# Reading an Interface: A Minibinder on HigA

## The two sequences

The target is the killer suppression protein HigA from Alphaproteobacteria, part of a bacterial toxin-antitoxin system; the sequence may be one domain of it.

Target, HigA: MELSFANAAIEKLCSNEREMKRRYGNDGARKLKTRLSELDAADRVGDLAAGNPHQLTGDLAGQYSLRLNGGNRLILAPVPPVPRAEDGSIAWAMVEHVMIMEIGDYHD

Binder, starting design (70 residues): QELTAEELIEAMYEFMKGEMGEELGEEYIRAVFAEVYEPIIESDDRDEQYRILFDVYREARRELRALRAQ

Here is the predicted structure of the unmutated complex.
């Protein structure tokens, strides 16, 4: 699917393996590269399987999570136009373009 | 399926209104978009347009979190 980056720092991190390793270690860098590859290869968010993919609630409602190493998460938002379910919620399974909003320690 | 800059602004506005409009108020969301409309329309770089729009999104979520903490 199409990936966009919320800022230059996130984009640099996602394209620079040495920076990934510095921040998350060898295992964390491997996990992040794998998640990015799976995102790139999938047609839709609904096609994701690894990393306990799920929508977030509370203060992060409208965003989506993929597990990395330890407590680290990859946090996504849908890039408009946003597909909606009949009840008005985000139809995440049909989302084809995501914004990478945050990479790091997150508890949900 | 390429949106024009105007279509992208409208799509982002409707998304934010749907997610946060009841709590933040529609007037707040309109005001924030009024400030960024011209920079987005004048940009020819889609990545810059996304950055401006998602900066607005993050700021709005920060405001929402502050309201909920009251």
């Amino acid at each position: 699917m199409e990936l966009s980056f919320a800022n230059a720092a996130i984009e640099k991190l996602c394209s620079n393996e040495r920076e990934m390793k510095r921040r998350y270690g060898n295992d964390g860098a491997r996990k992040l590269k794998t998640r990015l590859s799976e995102l790139d290869a999938a047609d839709r968010v609904g096609d994701l399987a690894a990393g306990n993919p799920h929508q977030l609630t509370g203060d992060l409602a409208g965003q989506y999570s993929l597990r990395l190493n330890g407590g680290n998460r990859l946090i996504l938002a849908p890039v408009p136009p946003v597909p909606r379910a009949e009840d008005g919620s985000i139809a995440w399974a049909m989302v084809e373009h995501v914004m990478i909003m945050e990479i790091g320690d997150y508890h949900d | 399926q390429e949106l024009t800059a105007e279509e992208l602004i409208e799509a982002m506005y409707e998304f934010m209104k749907g997610e946060m409009g009841e709590e933040l108020g529609e007037e707040y969301i309109r005001a924030v978009f009024a400030e960024v409309y011209e920079p987005i329309i004048e940009s020819d770089d889609r990545d810059e347009q996304y950055r401006i729009l998602f900066d607005v999104y993050r700021e709005a979520r920060r405001e929402l979190r502050a309201l909920r903490a009251q």

Every structure here is computed rather than measured, and each effect reported rests on how a structure prediction model scores the interface. Whether any of these designs really binds is unknown.

## The site

The binder lies over a largely apolar patch with charged edges. On the target, strands supply Ala77, Pro78, His97, Met99 and Met101, and a loop adds Val79, Pro80, Pro81 and Val82. Arg84 and Glu11 bring charge, and the loop from Gly58 to Gln63 offers exposed backbone.

In the starting model, the binder's helix 1 sets Met12 and Phe15 on the prolines and pairs Glu19 with Arg84. Helix 3 lays Tyr50, Phe54, Tyr57 and Arg58 along the strands, while Arg61, Arg65 and Arg68 reach the loop around Asp59. Helix 2 sits away from the target.

Each mutant below is compared with the working design, the best so far. A swap that improves the prediction is carried forward; otherwise the working design stays as it was. Try to guess before reading each answer.

## The strands and the Arg84 edge

Q: In helix 3, Tyr50 packs against the target's Val79, His97 and Met99, and Tyr57 against its Met101. Before I put Y50D + Y57H on the order sheet, tell me: does it hurt predicted binding to the target?

A: Yes, predicted binding suffers badly, and the working design stays. The model no longer places either new side chain with any confidence, so there are no contacts to interpret. A likely reason is that charged aspartate suits an apolar surface poorly, but the two swaps came together and their shares can't be separated.

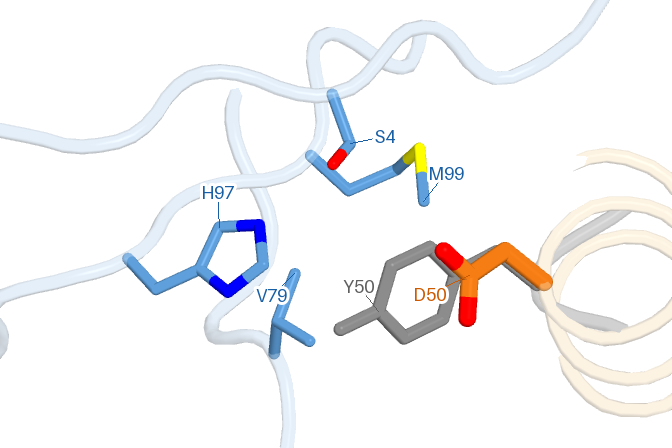
Close-up of Y50D, laid onto the earlier design's pose, with the old side chain gray, the new one orange and the target's Ser4, Val79, His97 and Met99 blue. The close-ups each come from a single predicted structure, whose polar contacts are dashed; only those that persist from model to model count as bonds in the text.

Q: Glu19, in helix 1, forms a salt bridge with the target's Arg84. In which direction does E19L push predicted binding?

A: Nowhere; by prediction it stays put, and the swap is not carried forward. Leu19 gives up the charge pair and settles against the target's Ala61 and Gly62 instead. The new apolar contact probably makes up for the lost bridge.

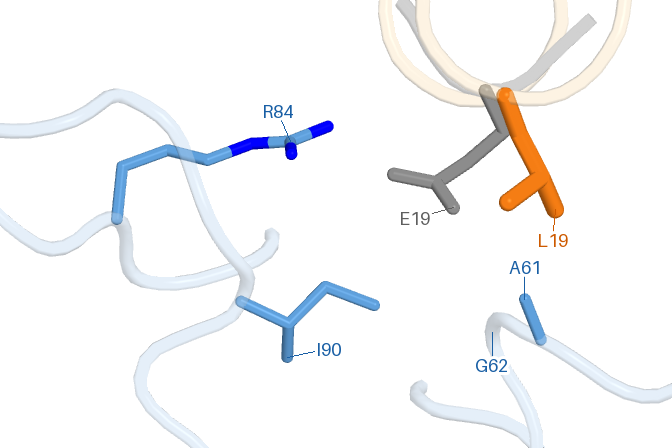
Close-up of E19L with the target's Ala61, Gly62, Arg84 and Ile90.

Q: Met16, also in helix 1, has no lasting contact with the target. Does M16I reduce the binder's predicted affinity?

A: No, it raises it, a plain predicted gain, and M16I joins the working design. Ile16 doesn't touch the target either. The one new contact is elsewhere, where the binder's Tyr57 now meets the target's Gln63. That alone hardly explains the gain, so the cause stays open.

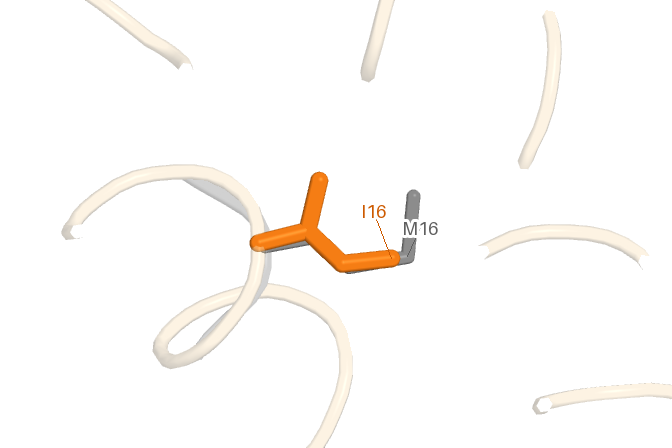
Close-up of M16I, where no target residue is close enough to be drawn.

## The Asp59 loop and the target's first residues

Q: Arg61, in helix 3, hydrogen-bonds through its side chain to the target's backbone at Asp59 and Ala61, and lies against Leu60. Before I put R61N on the order sheet, tell me: does it hurt predicted binding?

A: Yes, predicted binding suffers, and the working design stays. Asn61 only grazes Asp59, Leu60, Ala61 and Gln63. Tyr57 picks up a hydrogen bond to Ala61's backbone, Glu19 meets Gly62 and Phe54 meets Ala77, but the salt bridge from the binder's Arg51 to the target's Glu11 disappears. Asparagine is shorter and uncharged, which probably leaves it unable to do arginine's work here.

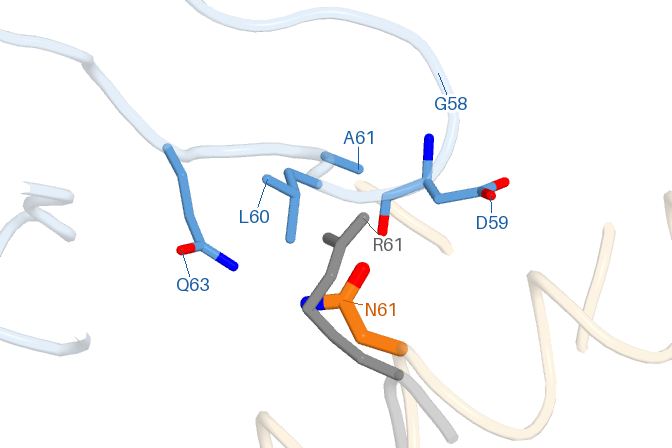
Close-up of R61N with the target's Gly58, Asp59, Leu60, Ala61 and Gln63.

Q: Tyr50 still covers Val79, His97 and Met99. Its neighbor Arg51 lies on the target's Asn7 and forms a salt bridge with Glu11. In which direction does Y50Q + R51W push predicted binding?

A: Sharply downward, so neither swap is kept. Gln50 has only slight contact with Val79 and Met99. Trp51 packs on Asn7 and Ala8 and its side chain hydrogen-bonds to Phe5's backbone, but it carries no charge to pair with Glu11. That loss, and a polar side chain over an apolar patch, may both matter; the pair doesn't say how much each costs.

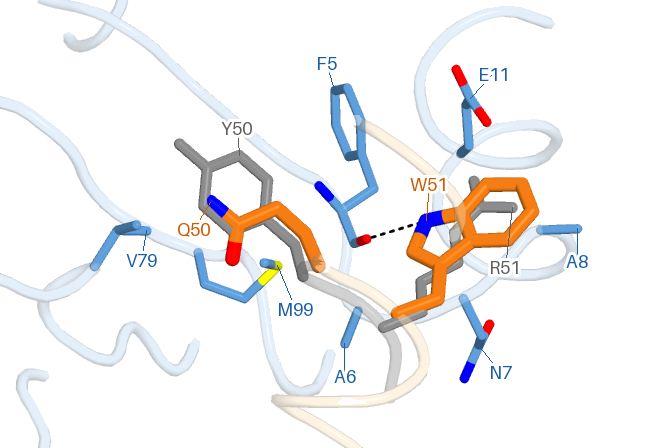
Close-up of Y50Q and R51W with the target's Phe5, Ala6, Asn7, Ala8, Glu11, Val79 and Met99.

## Helix 2 and the rims

Q: Ile41 sits in helix 2, without a lasting contact with the target. Does I41V reduce the binder's predicted affinity?

A: No, the prediction leaves it as is, and the working design doesn't change. Val41 makes no lasting contact either, though the binder's Ala11 now rests on the target's Pro80. Both residues are apolar and similar in size, which fits a neutral result.

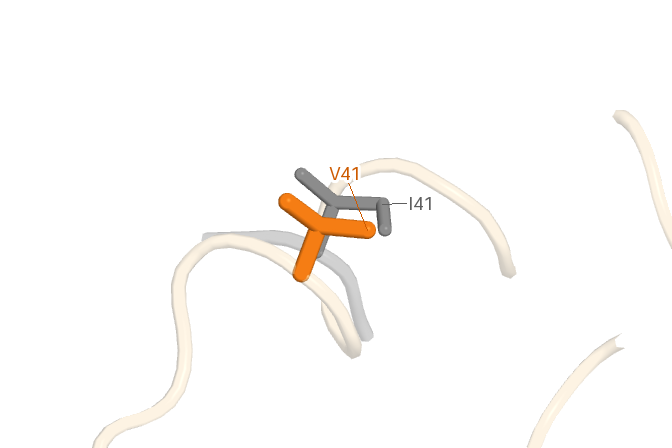
Close-up of I41V, where no target residue is close enough to be drawn.

Q: Glu14, in helix 1, only just reaches the target's Arg84. Before I put E14D on the order sheet, tell me: does it hurt predicted binding?

A: No, it's essentially neutral by prediction, and the swap is left out. Asp14 keeps the same slight contact with Arg84, and Ala11 again meets Pro80. The negative charge is unchanged, so little was probably at stake.

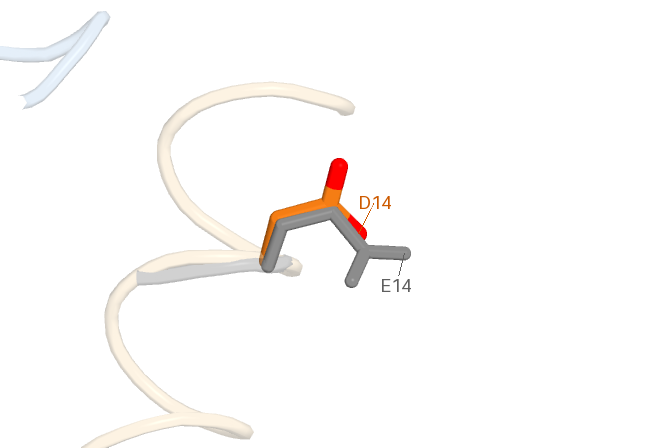
Close-up of E14D, where no target residue is close enough to be drawn.

Q: Arg65, toward the end of helix 3, has a light contact with the target's Asp59. In which direction does R65H push predicted binding?

A: Nowhere; the prediction holds level and Arg65 stays. His65 looks busier, packing on Asp59 and hydrogen-bonding to its backbone through the side chain, while Arg51 gains a similar bond to Phe5's backbone. Arginine's firmer positive charge beside Asp59 may be worth about as much as these additions.

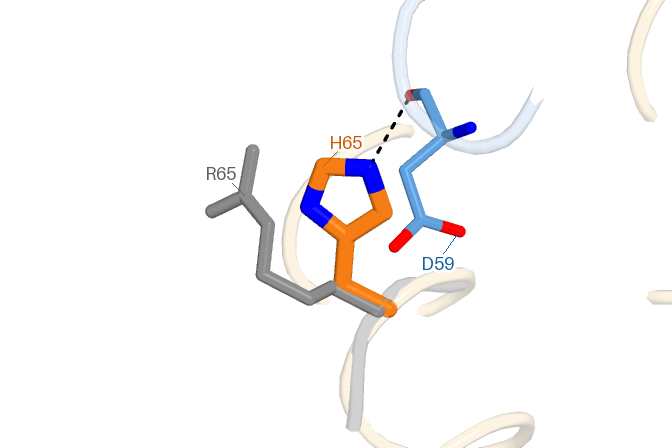
Close-up of R65H with the target's Asp59.

Q: Pro39 in helix 2 and Asp47 in helix 3 both lack a lasting contact with the target. Does P39R + D47T reduce the binder's predicted affinity?

A: No, it raises it, again a plain predicted gain, and both swaps join the working design. Neither Arg39 nor Thr47 touches the target, so the contacts don't explain the result. Nor can the gain be assigned to one swap.

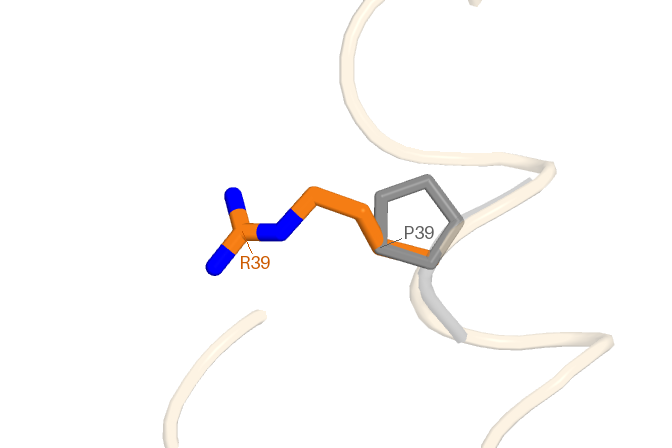
Close-up of P39R, where no target residue is close enough to be drawn.

## Helix 3 and the helix behind it

Q: Arg58, in helix 3, lies against the target's Met101. Before I put R58V on the order sheet, tell me: does it hurt predicted binding?

A: No, it's essentially neutral by prediction, and Arg58 stays. Val58 is smaller and makes only slight contact with Met101. Being apolar, it may still suit that neighbor well enough to balance the lost contact.

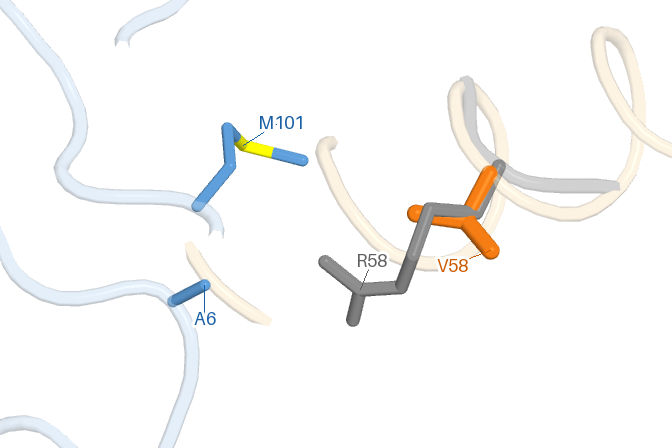
Close-up of R58V with the target's Ala6 and Met101.

Q: In the current working design, Tyr50 packs on the target's Val79 and His97. In which direction does Y50L push predicted binding?

A: Upward, by a plain margin, and Y50L joins the working design. Leu50 keeps Val79 but lets go of His97, so there is less contact, not more. The likely reason is that a fully apolar side chain suits Val79. That also fits the poor predictions for the mutants carrying aspartate or glutamine here, although each had a second swap.

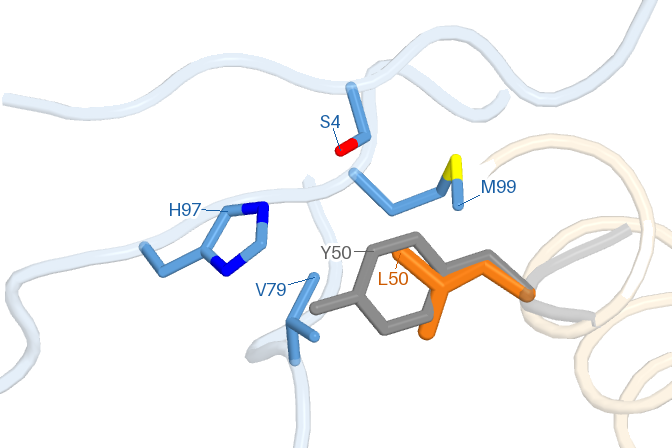
Close-up of Y50L with the target's Ser4, Val79, His97 and Met99.

Q: Arg62 is in helix 3, with no lasting contact with the target. Does R62E reduce the binder's predicted affinity?

A: No, the prediction leaves it as is, and the working design stays. Glu62 makes no lasting contact either, so even a reversed charge probably has little to act on. Arg58 loses its place on Met101 in this model, at no visible cost, in keeping with the neutral R58V.

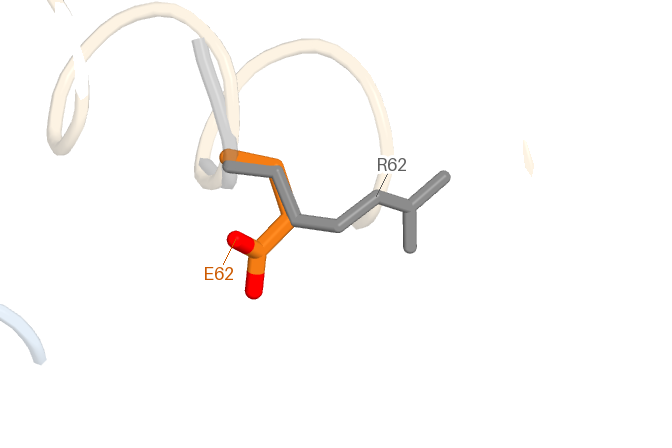
Close-up of R62E, where no target residue is close enough to be drawn.

Q: I41V returns, now in a working design that has gained P39R, D47T and Y50L. Ile41 still has no lasting contact with the target. Before I put I41V on the order sheet, tell me: does it hurt predicted binding this time?

A: No, it's essentially neutral again by prediction, and Ile41 stays. Val41 doesn't touch the target, and no other contact changes. One small apolar side chain probably serves as well as the other here.

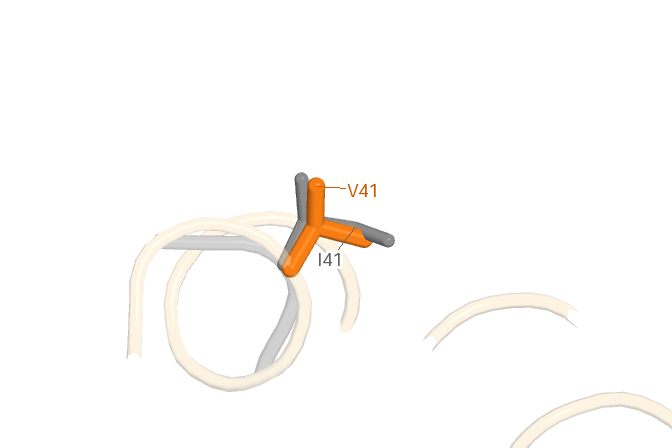
Close-up of I41V in the later working design, where no target residue is close enough to be drawn.

Q: Phe33 in helix 2 and Glu63 in helix 3 have no lasting contact with the target. In which direction does F33L + E63A push predicted binding?

A: Upward, another plain gain, and both swaps are carried forward. Leu33 and Ala63 stay clear of the target. Elsewhere, Ala11 meets Pro80 and Phe15's backbone hydrogen-bonds to Arg84, while Phe15 loses Ile90, Tyr57 loses Gln63 and Arg68 loses its bond to Gly58's backbone. This mixed picture doesn't explain the gain, and the swaps can't be ranked against each other.

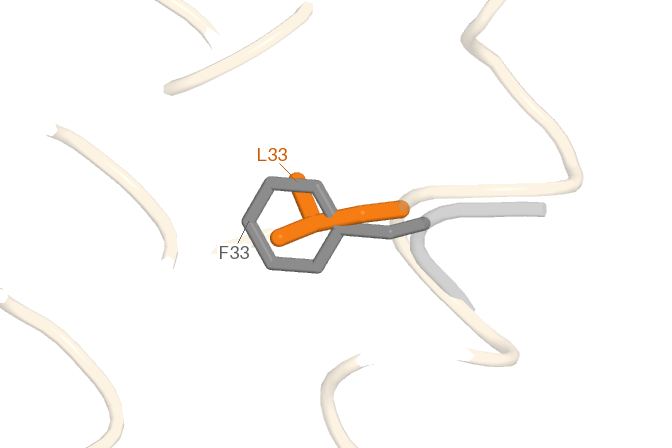
Close-up of F33L, where no target residue is close enough to be drawn.

## Met101, Val79 and Arg84

Q: Tyr57, in helix 3, packs on the target's Met101. Does Y57V reduce the binder's predicted affinity?

A: Yes, it reduces it by a large margin, and Tyr57 stays. Val57 has no lasting contact with the target. Ala11 also loses Pro80 and Pro81, and Phe15 loses Pro80; new contacts from Glu19 to Gly62 and from Arg61 to Gln63 don't make up for it. Valine is much smaller than tyrosine and has no ring, which probably leaves Met101 uncovered.

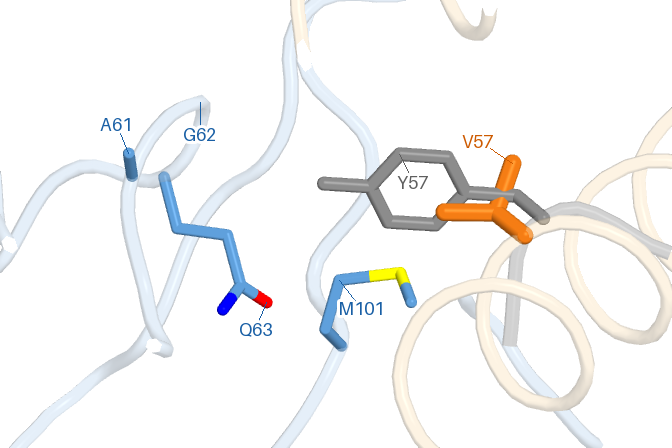
Close-up of Y57V with the target's Ala61, Gly62, Gln63 and Met101.

Q: Leu50 packs on the target's Val79, and Arg68, near the end of helix 3, lightly touches Gly58 and Asp59. Before I put L50I + R68Y on the order sheet, tell me: does it hurt predicted binding?

A: Yes, predicted binding suffers plainly, and neither swap is kept. Ile50 still packs on Val79, but Tyr68 has no lasting contact. Glu19 gains Gly62, while Arg51 loses its hydrogen bond to Asn7's backbone. Losing a positive charge near Asp59 may contribute, but the shares of the two swaps are unknown.

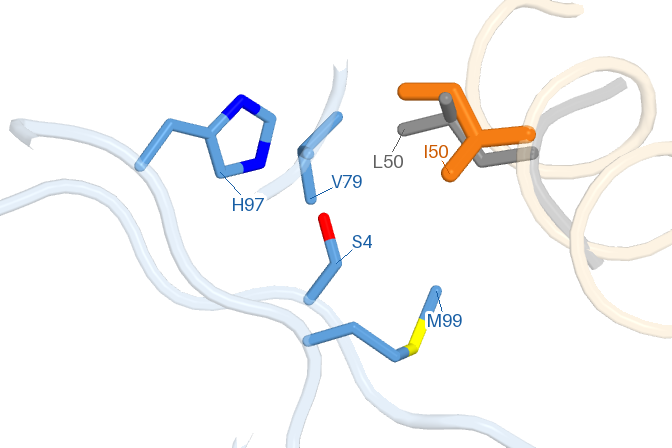
Close-up of L50I with the target's Ser4, Val79, His97 and Met99.

Q: Glu19 now pairs with the target's Arg84 and also packs on Ile90. In which direction does E19H push predicted binding?

A: Steeply downward, so Glu19 stays. His19 rests on Gly62 and loses both earlier partners, while Tyr57 meets Gln63 and Arg68 bonds to Gly58's backbone. Histidine lacks the negative charge that pairs with Arg84. That can't be the whole story, since E19L lost the same bridge in an earlier working design and came out neutral.

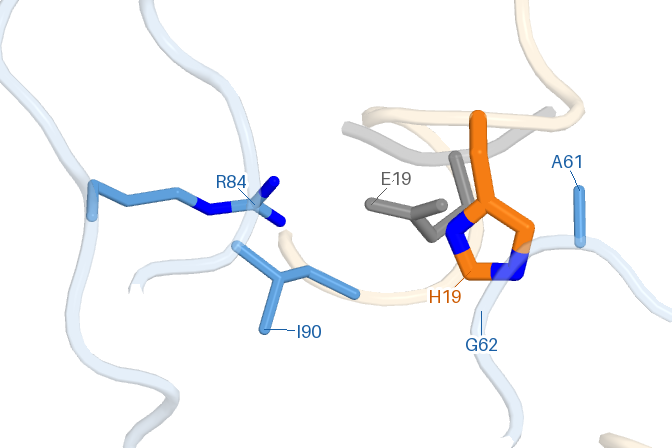
Close-up of E19H with the target's Ala61, Gly62, Arg84 and Ile90.

Q: Phe15, in helix 1, packs on the target's Pro78, Pro80 and Val82, and its backbone hydrogen-bonds to Arg84. Tyr57 packs on Met101. Does F15I + Y57F reduce the binder's predicted affinity?

A: Yes, it reduces it by a large margin, and both aromatic residues stay as they were. Ile15 keeps Pro80 and Val82 but loses Pro78 and the backbone bond. Phe57 leaves Met101 for Gln63. Ala11 and Met12 lose proline contacts, and Glu19 trades Arg84 for Ala61 and Gly62. Isoleucine's lack of a ring may weaken the proline contacts, but the swaps came together and the loss can't be divided.

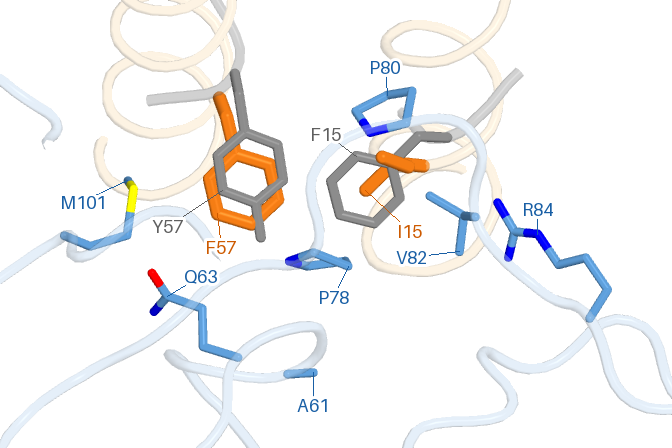
Close-up of F15I and Y57F with the target's Ala61, Gln63, Pro78, Pro80, Val82, Arg84 and Met101.

## The final design

The best design overall carries M16I, F33L, P39R, D47T, Y50L and E63A, and is predicted to bind far better than the start. Of these six, only Leu50 touches the target in the model.

Binder, final design: QELTAEELIEAMYEFIKGEMGEELGEEYIRAVLAEVYERIIESDDRTEQLRILFDVYREARRALRALRAQ

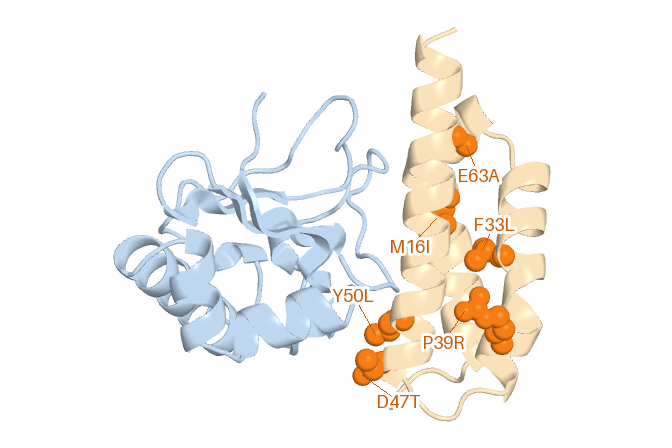
The whole final complex, with the target pale blue, the binder pale orange and the side chains that differ from the start shown as orange spheres.

## What this target wants from a binder

The predictions favor an apolar center. Over Val79, position 50 does best with leucine. Aspartate and glutamine fared badly there and isoleucine less so, though always alongside another swap. Position 57 favors tyrosine over Met101: valine alone was very costly, while histidine and phenylalanine appeared only in poor pairs. Phe15 covers the prolines and Val82, and its one replacement, isoleucine, came in one of those pairs. Phe54 and Met12 also pack on this surface, but were never changed.

Around that center, the predictions favor matched charge and reach. Arg61 should stay long enough to hold the backbone at Asp59 and Ala61. Arg51 bonds to the backbone of Phe5 and Asn7 and pairs with Glu11; its loss was tested only together with Y50Q. At position 19, glutamate opposite Arg84 is the safest choice, histidine is one to avoid, and leucine was tolerated in an early design.

Other places look forgiving: arginine or valine at 58, arginine or histidine at 65. Away from the target, positions 14, 41 and 62 barely respond, yet M16I and two pairs of swaps without direct contact brought predicted gains. Residues that never touch the target are therefore still worth testing, even when the contacts can't say why they help.